Designing a minibinder against SarZ

The target is the HTH-type transcriptional regulator SarZ from Lactobacillaceae.

Target sequence: MSDTKPRLLDDQLCFAFYTASKKFNHFYQEALKPFHLTYPQYITMLALWETSPLTVRELGQRLNLDSGTLTPLLKRLEKQGWISRDRSEEDERQVDISLTDYAIEQRDVVYDRVNQCVDLLDLDLATYDAFLDQIRSVGDDLDNVRNDRKIQKSF

Starting binder: GRLSQEEAEDLADELYDAWMDLYDQLFEAEKSDDVPAAVAAAYNDYASKLAGYFDKYGYDNVMRAFNIIQPLF

A model of the two together, with the target as the first chain:
């Protein structure tokens, strides 16, 4: 730091993430509009289309959301006809989340719409995968700093 | 007074539903003959619901319930 110029706003990594996050949110709002799904609802459906049924706990772990936060979202998805919520036969305190026939039928429709929107970014596969890896690497570094309490230990 | 965790989660369910009702109303407002009027009506309806929650539960309880569902926004 002592031998380098301060980064201006447009060269700050934190500002880039802030800006990209807002643009990302708007992009998915437009992409998901035909389905009346919010982005958190969409990633919930993605997880369930990969693996169903899941308990609320398992789904929360996959999505990095507490059960108390996830439950209102799941109740709304059930009301909209995307999922069913049922008490687990093995542990009645657990709630199993499964896809409805509607959700199974809609998977490819949602997938195709979102993929068509993502294709507008005009990224080739190699560029897409490299970018994904870089974003994951930043997340891992931030997790390492947080989990080891490095800021608290340094100051 | 202060809501229990279960009561706060129940309030959070109600707050999330109110917001999702607004979301749906705004979607339908884009199809209306008078978009500005329909949008205003949707926001007025939501504001009225929120005022009711603040009157009934108080600021701290409503904000606590919003914090439960904040990651969904």
């Amino acid at each position: 730091m002592s031998d380098t110029k301060p980064r201006l706003l447009d060269d700050q990594l934190c500002f880039a993430f802030y800006t990209a996050s807002k643009k990302f949110n708007h992009f998915y709002q437009e992409a998901l509009k035909p389905f009346h799904l919010t982005y958190p609802q969409y990633i919930t459906m993605l997880a369930l289309w990969e693996t169903s049924p899941l308990t609320v706990r398992e789904l929360g772990q996959r999505l990095n959301l507490d059960s108390g936060t996830l439950t209102p979202l799941l109740k709304r998805l059930e009301k909209q006809g995307w999922i069913s919520r049922d008490r687990s036969e093995e542990d009645e305190r657990q709630v199993d989340i499964s896809l409805t026939d509607y959700a199974i039928e809609q998977r490819d429709v949602v997938y195709d719409r979102v993929n068509q929107c993502v294709d507008l970014l005009d990224l080739d596969l190699a560029t897409y995968d490299a970018f994904l890896d870089q974003i994951r690497s930043v997340g891992d570094d931030l997790d390492n700093v947080r989990n080891d309490r490095k800021i608290q230990k340094s100051f | 007074g202060r809501l229990s965790q279960e009561e706060a989660e129940d309030l959070a369910d109600e707050l999330y539903d109110a917001w999702m009702d607004l979301y749906d109303q705004l979607f339908e407002a884009e199809k209306s003959d008078d978009v500005p009027a329909a949008v205003a009506a949707a926001y007025n309806d939501y504001a009225s619901k929120l005022a009711g929650y603040f009157d009934k539960y108080g600021y701290d309880n409503v904000m606590r319930a919003f914090n439960i569902i904040q990651p969904l926004f």

All structures and binding outcomes here are computed predictions, not measurements.

1. Q: Could mutating the binder's Asp24 to Tyr and Ile68 to Ser weaken the interaction? A: Yes, predicted binding falls far below that of the starting design, our reference. Asp24 in helix 1 forms a salt bridge with target Arg76, and Ile68 in helix 3 makes a backbone hydrogen bond to target Thr69. The mutant cannot be placed reliably, and neither mutation can be blamed alone.

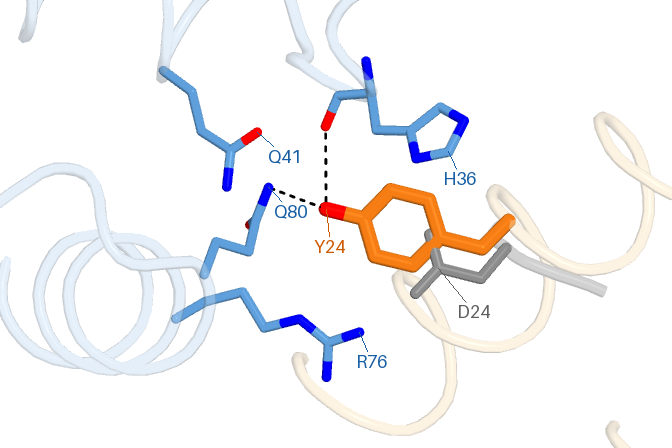
Asp24 to Tyr, with the old side chain gray, the new one orange, and target His36, Gln41, Arg76 and Gln80 blue. Dashes in these pictures mark polar contacts in a single prediction; the text goes by what most predictions agree on, which may be fewer bonds.

2. Q: Would ordering Phe27 to Tyr give us a better binder? A: No, the prediction is an equivalent one, so the reference stays. Either ring at this helix 1 position rests against target Lys33 and His36. Binder Tyr23 gains a hydrogen bond to the backbone of target Leu37, without evident benefit.

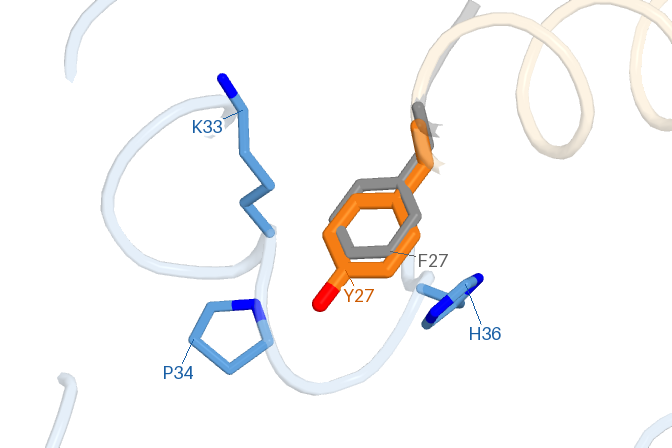
Phe27 to Tyr, beside target Lys33, Pro34 and His36.

3. Q: If we mutate Asp24 to His and Leu72 to Lys, does binding suffer? A: Yes, modeled binding suffers severely, and no dependable arrangement emerges. The acid facing target Arg76 is gone, and a charge replaces the helix 3 leucine that meets target Thr69 and Leu73. Either could be costly.

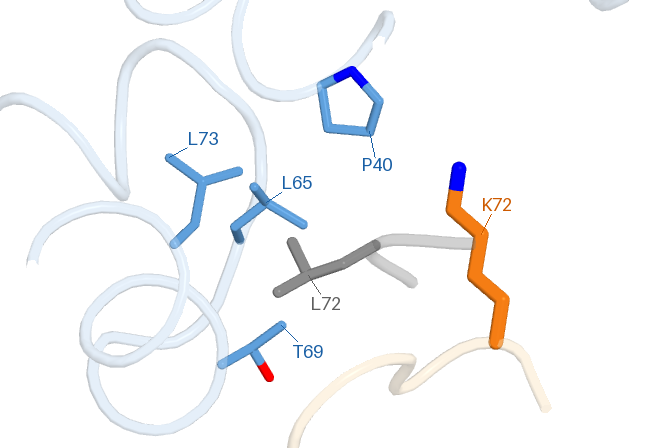
Leu72 to Lys, overlaid on the reference pose near target Pro40, Leu65, Thr69 and Leu73.

4. Q: True or false: Ser4 to Asn with Asp13 to Thr outperforms the reference. A: True, it is predicted to bind better and becomes the reference. Loop residue 4 makes no lasting target contact in either form. In helix 1, Thr13 still touches target Pro72 and Lys75 but gives up the salt bridge to that lysine. Binder Asp24 gains a hydrogen bond to target His36, while binder Asp17 loses its bridge to target Lys79.

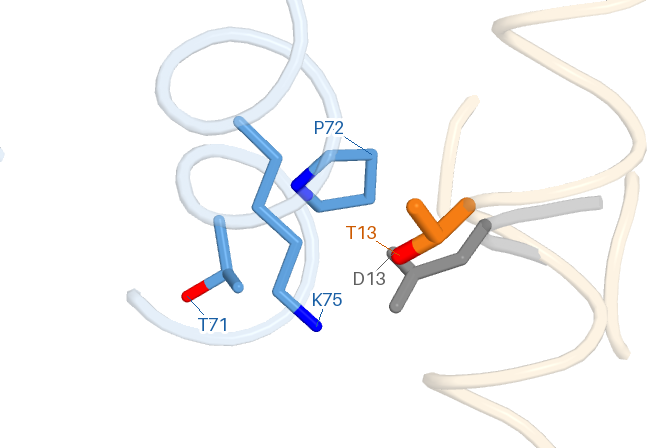
Asp13 to Thr, beside target Thr71, Pro72 and Lys75.

5. Q: Does Thr13 to Val with Asp55 to Lys weaken the interaction? A: No, the computed interaction tightens, and both mutations carry forward. Valine swaps a hydroxyl for a methyl, which may better suit the ring of target Pro72 and the hydrocarbon stem of Lys75. Binder Asp17 now leans against target Arg76 and regains Lys79. Residue 55 in helix 2 has no steady contact before or after, though its charge reversal could contribute.

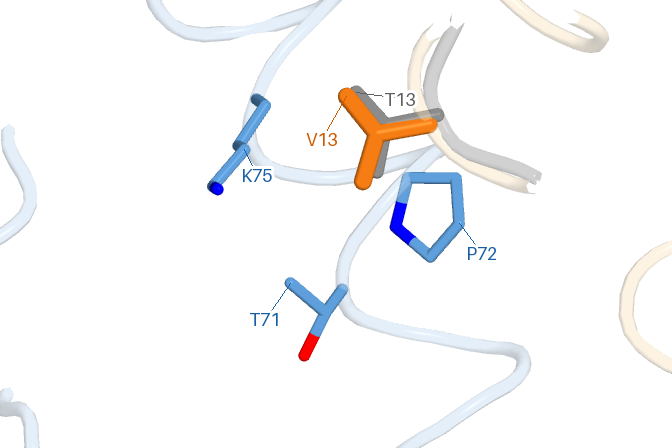
Thr13 to Val, with target Thr71, Pro72 and Lys75.

6. Q: Would Asp33 to Gly be a step backward for this binder? A: No, the prediction is more like standing still. Neither residue engages the target from this loop, and the reference keeps Asp33.

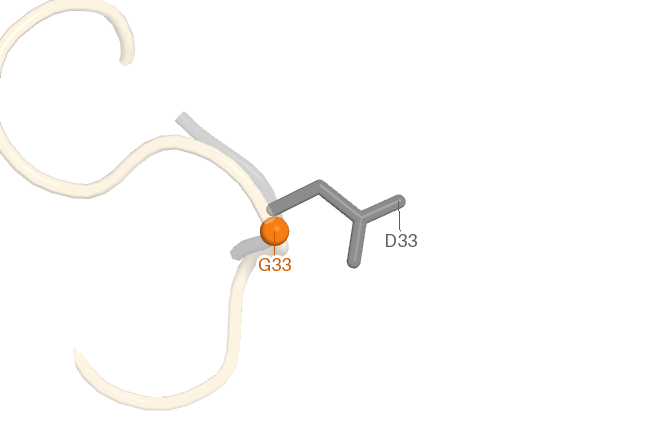
Asp33 to Gly, with no target residue near enough to draw.

7. Q: Could Glu9 to Asn with Asp21 to Gln weaken the interaction? A: Unlikely; it is expected to stay similar, and the reference stands. In helix 1, residue 9 now only grazes target Gly68, and both residue 21 and Asp17 let go of target Arg76. New contacts may compensate: binder Tyr16 hydrogen-bonds to target Gln41, and binder Pro71 meets target Leu65.

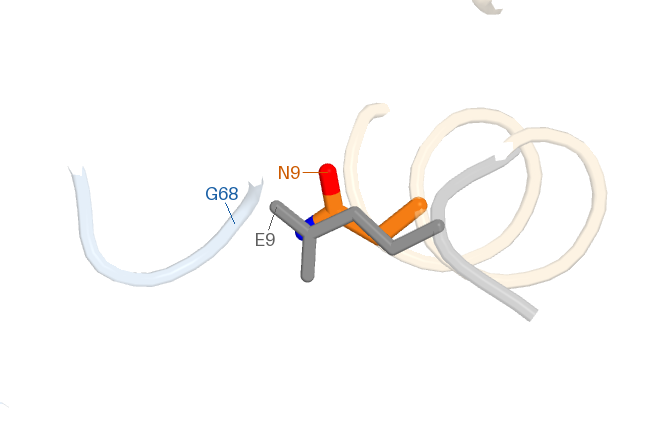
Glu9 to Asn, beside target Gly68.

8. Q: Would ordering Asp24 to Tyr with Leu72 to His give us a better binder? A: No, a far worse one is predicted, with no trustworthy placement. Tyrosine cannot reproduce the salt bridge to target Arg76, and histidine is probably a poorer partner than leucine for target Leu73.

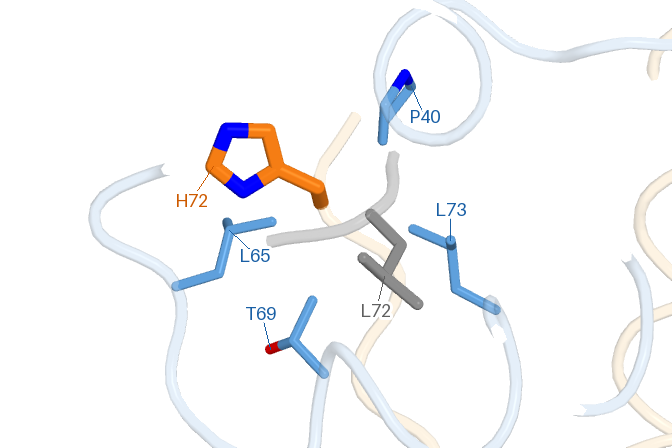
Leu72 to His, among target Pro40, Leu65, Thr69 and Leu73.

9. Q: If we mutate Asp24 to Gln and Ile69 to His, does binding suffer? A: Yes, predicted binding drops sharply. In the reference, Asp24 links target His36 and Arg76, while Ile69 in helix 3 lies against target Pro72. Losing the charge or the nonpolar contact could explain this, but the mutant complex is too uncertain to read.

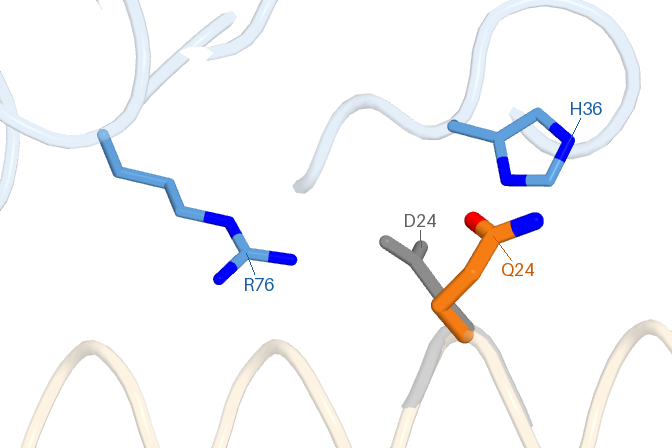
Asp24 to Gln, overlaid on the reference pose near target His36 and Arg76.

10. Q: True or false: Tyr16 to Phe with Leu72 to Phe outperforms the reference. A: False, it is predicted to underperform badly, with no clear binding geometry. Tyr16 in helix 1 nestles against target Pro72, Leu73 and Arg76, and binder Leu72 shares that leucine. The missing hydroxyl may matter, or a rigid ring may not fit at binder position 72.

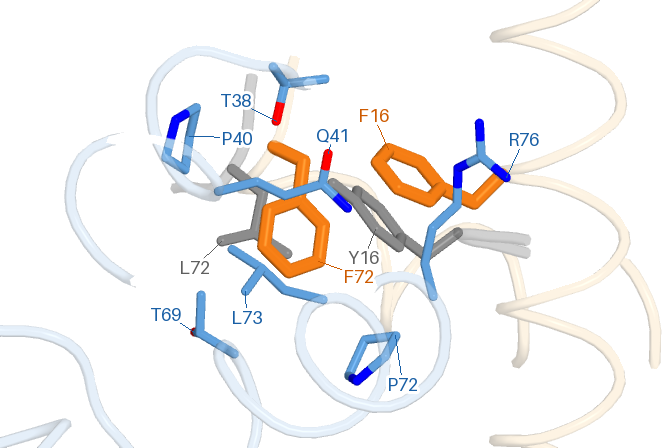
Tyr16 to Phe and Leu72 to Phe, with target residues including Thr69, Pro72, Leu73 and Arg76.

11. Q: Does Asp17 to Gln with Ile69 to Tyr weaken the interaction? A: Yes, the modeled interaction is much weaker. Residue 17 in helix 1 releases target Arg76 and Lys79, and residue 69 leaves target Pro72. Binder Tyr16 and Asp21 also lose Arg76, and binder Val13 loses target Lys75. A new contact between binder Pro71 and target Leu65 apparently cannot compensate.

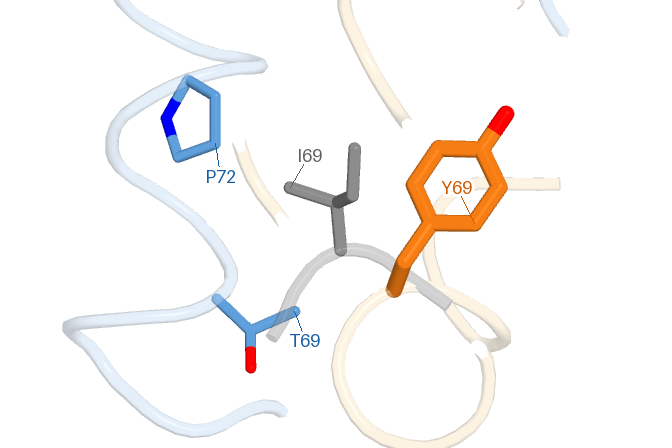
Ile69 to Tyr, near target Thr69 and Pro72.

12. Q: Would Asp24 to Arg be a step backward? A: Yes, predicted binding worsens greatly. Arginine still hydrogen-bonds to target His36 but puts a positive charge beside target Arg76. Packing is also lost between binder Asp17 and Arg76, and between binder Tyr23 and His36. This lone mutation suggests that trading attraction for repulsion here is costly.

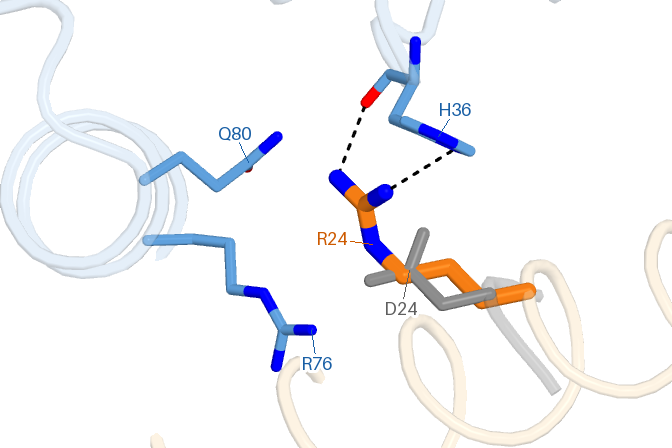
Asp24 to Arg, with target His36, Arg76 and Gln80.

13. Q: Could Phe27 to Ile weaken the interaction? A: Unlikely; it is predicted to strengthen it, and Ile27 joins the reference. Isoleucine touches target Lys33 and His36 just as phenylalanine does, so the contacts do not explain the gain. A smaller, branched side chain may fit better than either ring tried here.

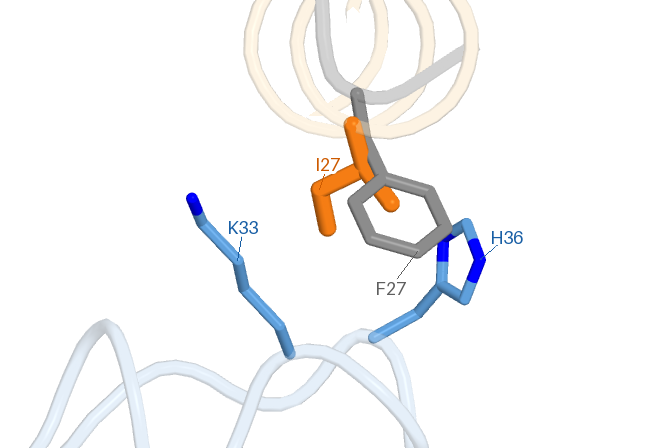
Phe27 to Ile, beside target Lys33 and His36.

14. Q: Would ordering Asp17 to Ala with Ile69 to Met give us a better binder? A: No, a worse one is expected. Alanine forfeits the salt bridges to target Arg76 and Lys79 and merely brushes the arginine. Methionine trades contact with target Pro72 for a glancing touch on Thr69. Either loss could be responsible.

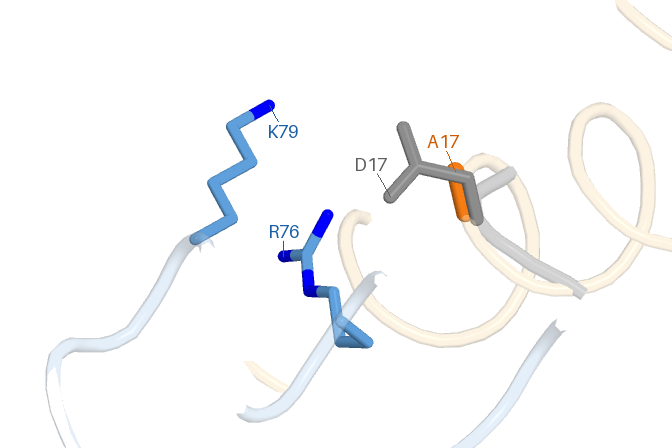
Asp17 to Ala, near target Arg76 and Lys79.

15. Q: If we mutate Val13 to Ile and Met20 to Trp, does binding suffer? A: Yes, computed binding suffers heavily. Ile13 keeps valine's partners. In helix 1, Trp20 adds target His36 and Gln41 to methionine's Thr38 and Arg76, but binder Asp17 loses its hold on Arg76. Design 7 tolerates that loss, so crowding by the larger side chains may also be involved.

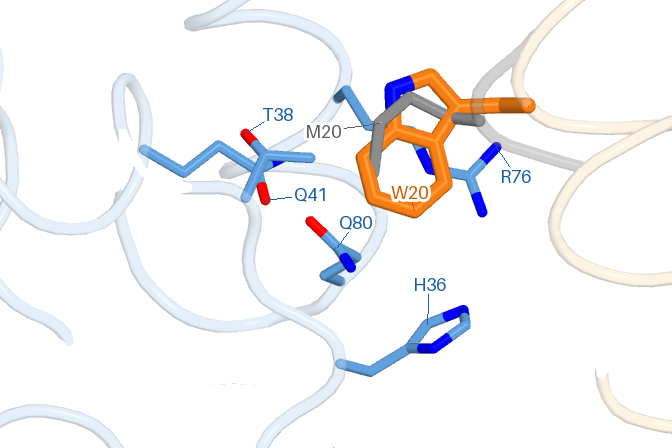
Met20 to Trp, among target His36, Thr38, Gln41, Arg76 and Gln80.

16. Q: True or false: Tyr16 to Leu with Pro71 to Gln outperforms the reference. A: False, predicted binding is far poorer, and the binder finds no convincing position. Leucine lacks the broad ring that covers target Pro72, Leu73 and Arg76, while flexible glutamine replaces the helix 3 proline against target Thr69. Their effects cannot be separated.

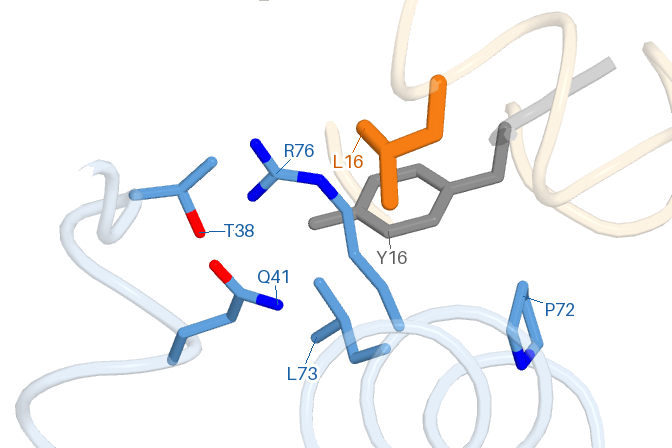
Tyr16 to Leu, with target Thr38, Gln41, Pro72, Leu73 and Arg76.

The best is design 13, predicted to bind far better than the start. It carries Ser4 to Asn, Asp13 to Val, Phe27 to Ile and Asp55 to Lys.

Final binder: GRLNQEEAEDLAVELYDAWMDLYDQLIEAEKSDDVPAAVAAAYNDYASKLAGYFKKYGYDNVMRAFNIIQPLF

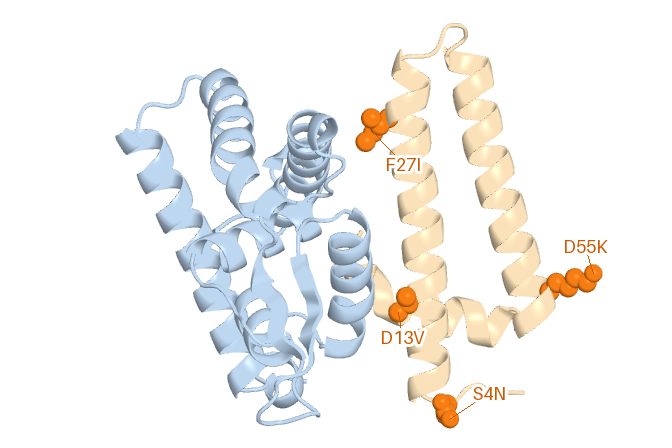
The final complex, with the target pale blue, the binder pale orange and the mutated side chains as orange spheres.

The predictions favor acids at binder positions 17 and 24, facing target Arg76 and its neighbors, and compact, branched nonpolar side chains at 13 and 27, although only the gain at 27 is isolated. They also favor keeping binder Tyr16, Ile69, Pro71 and Leu72 against target Thr69, Pro72 and Leu73. Binder Trp19, Met20 and Tyr23 cover target Thr38, and binder Glu30 pairs with target Lys33, but none is tested alone.

The clearest thing to avoid is a positive charge at binder position 24. Paired mutations also argue, less directly, against neutralizing 17 or 24, enlarging 20, replacing Tyr16, or putting polar or aromatic side chains at 69 and 72.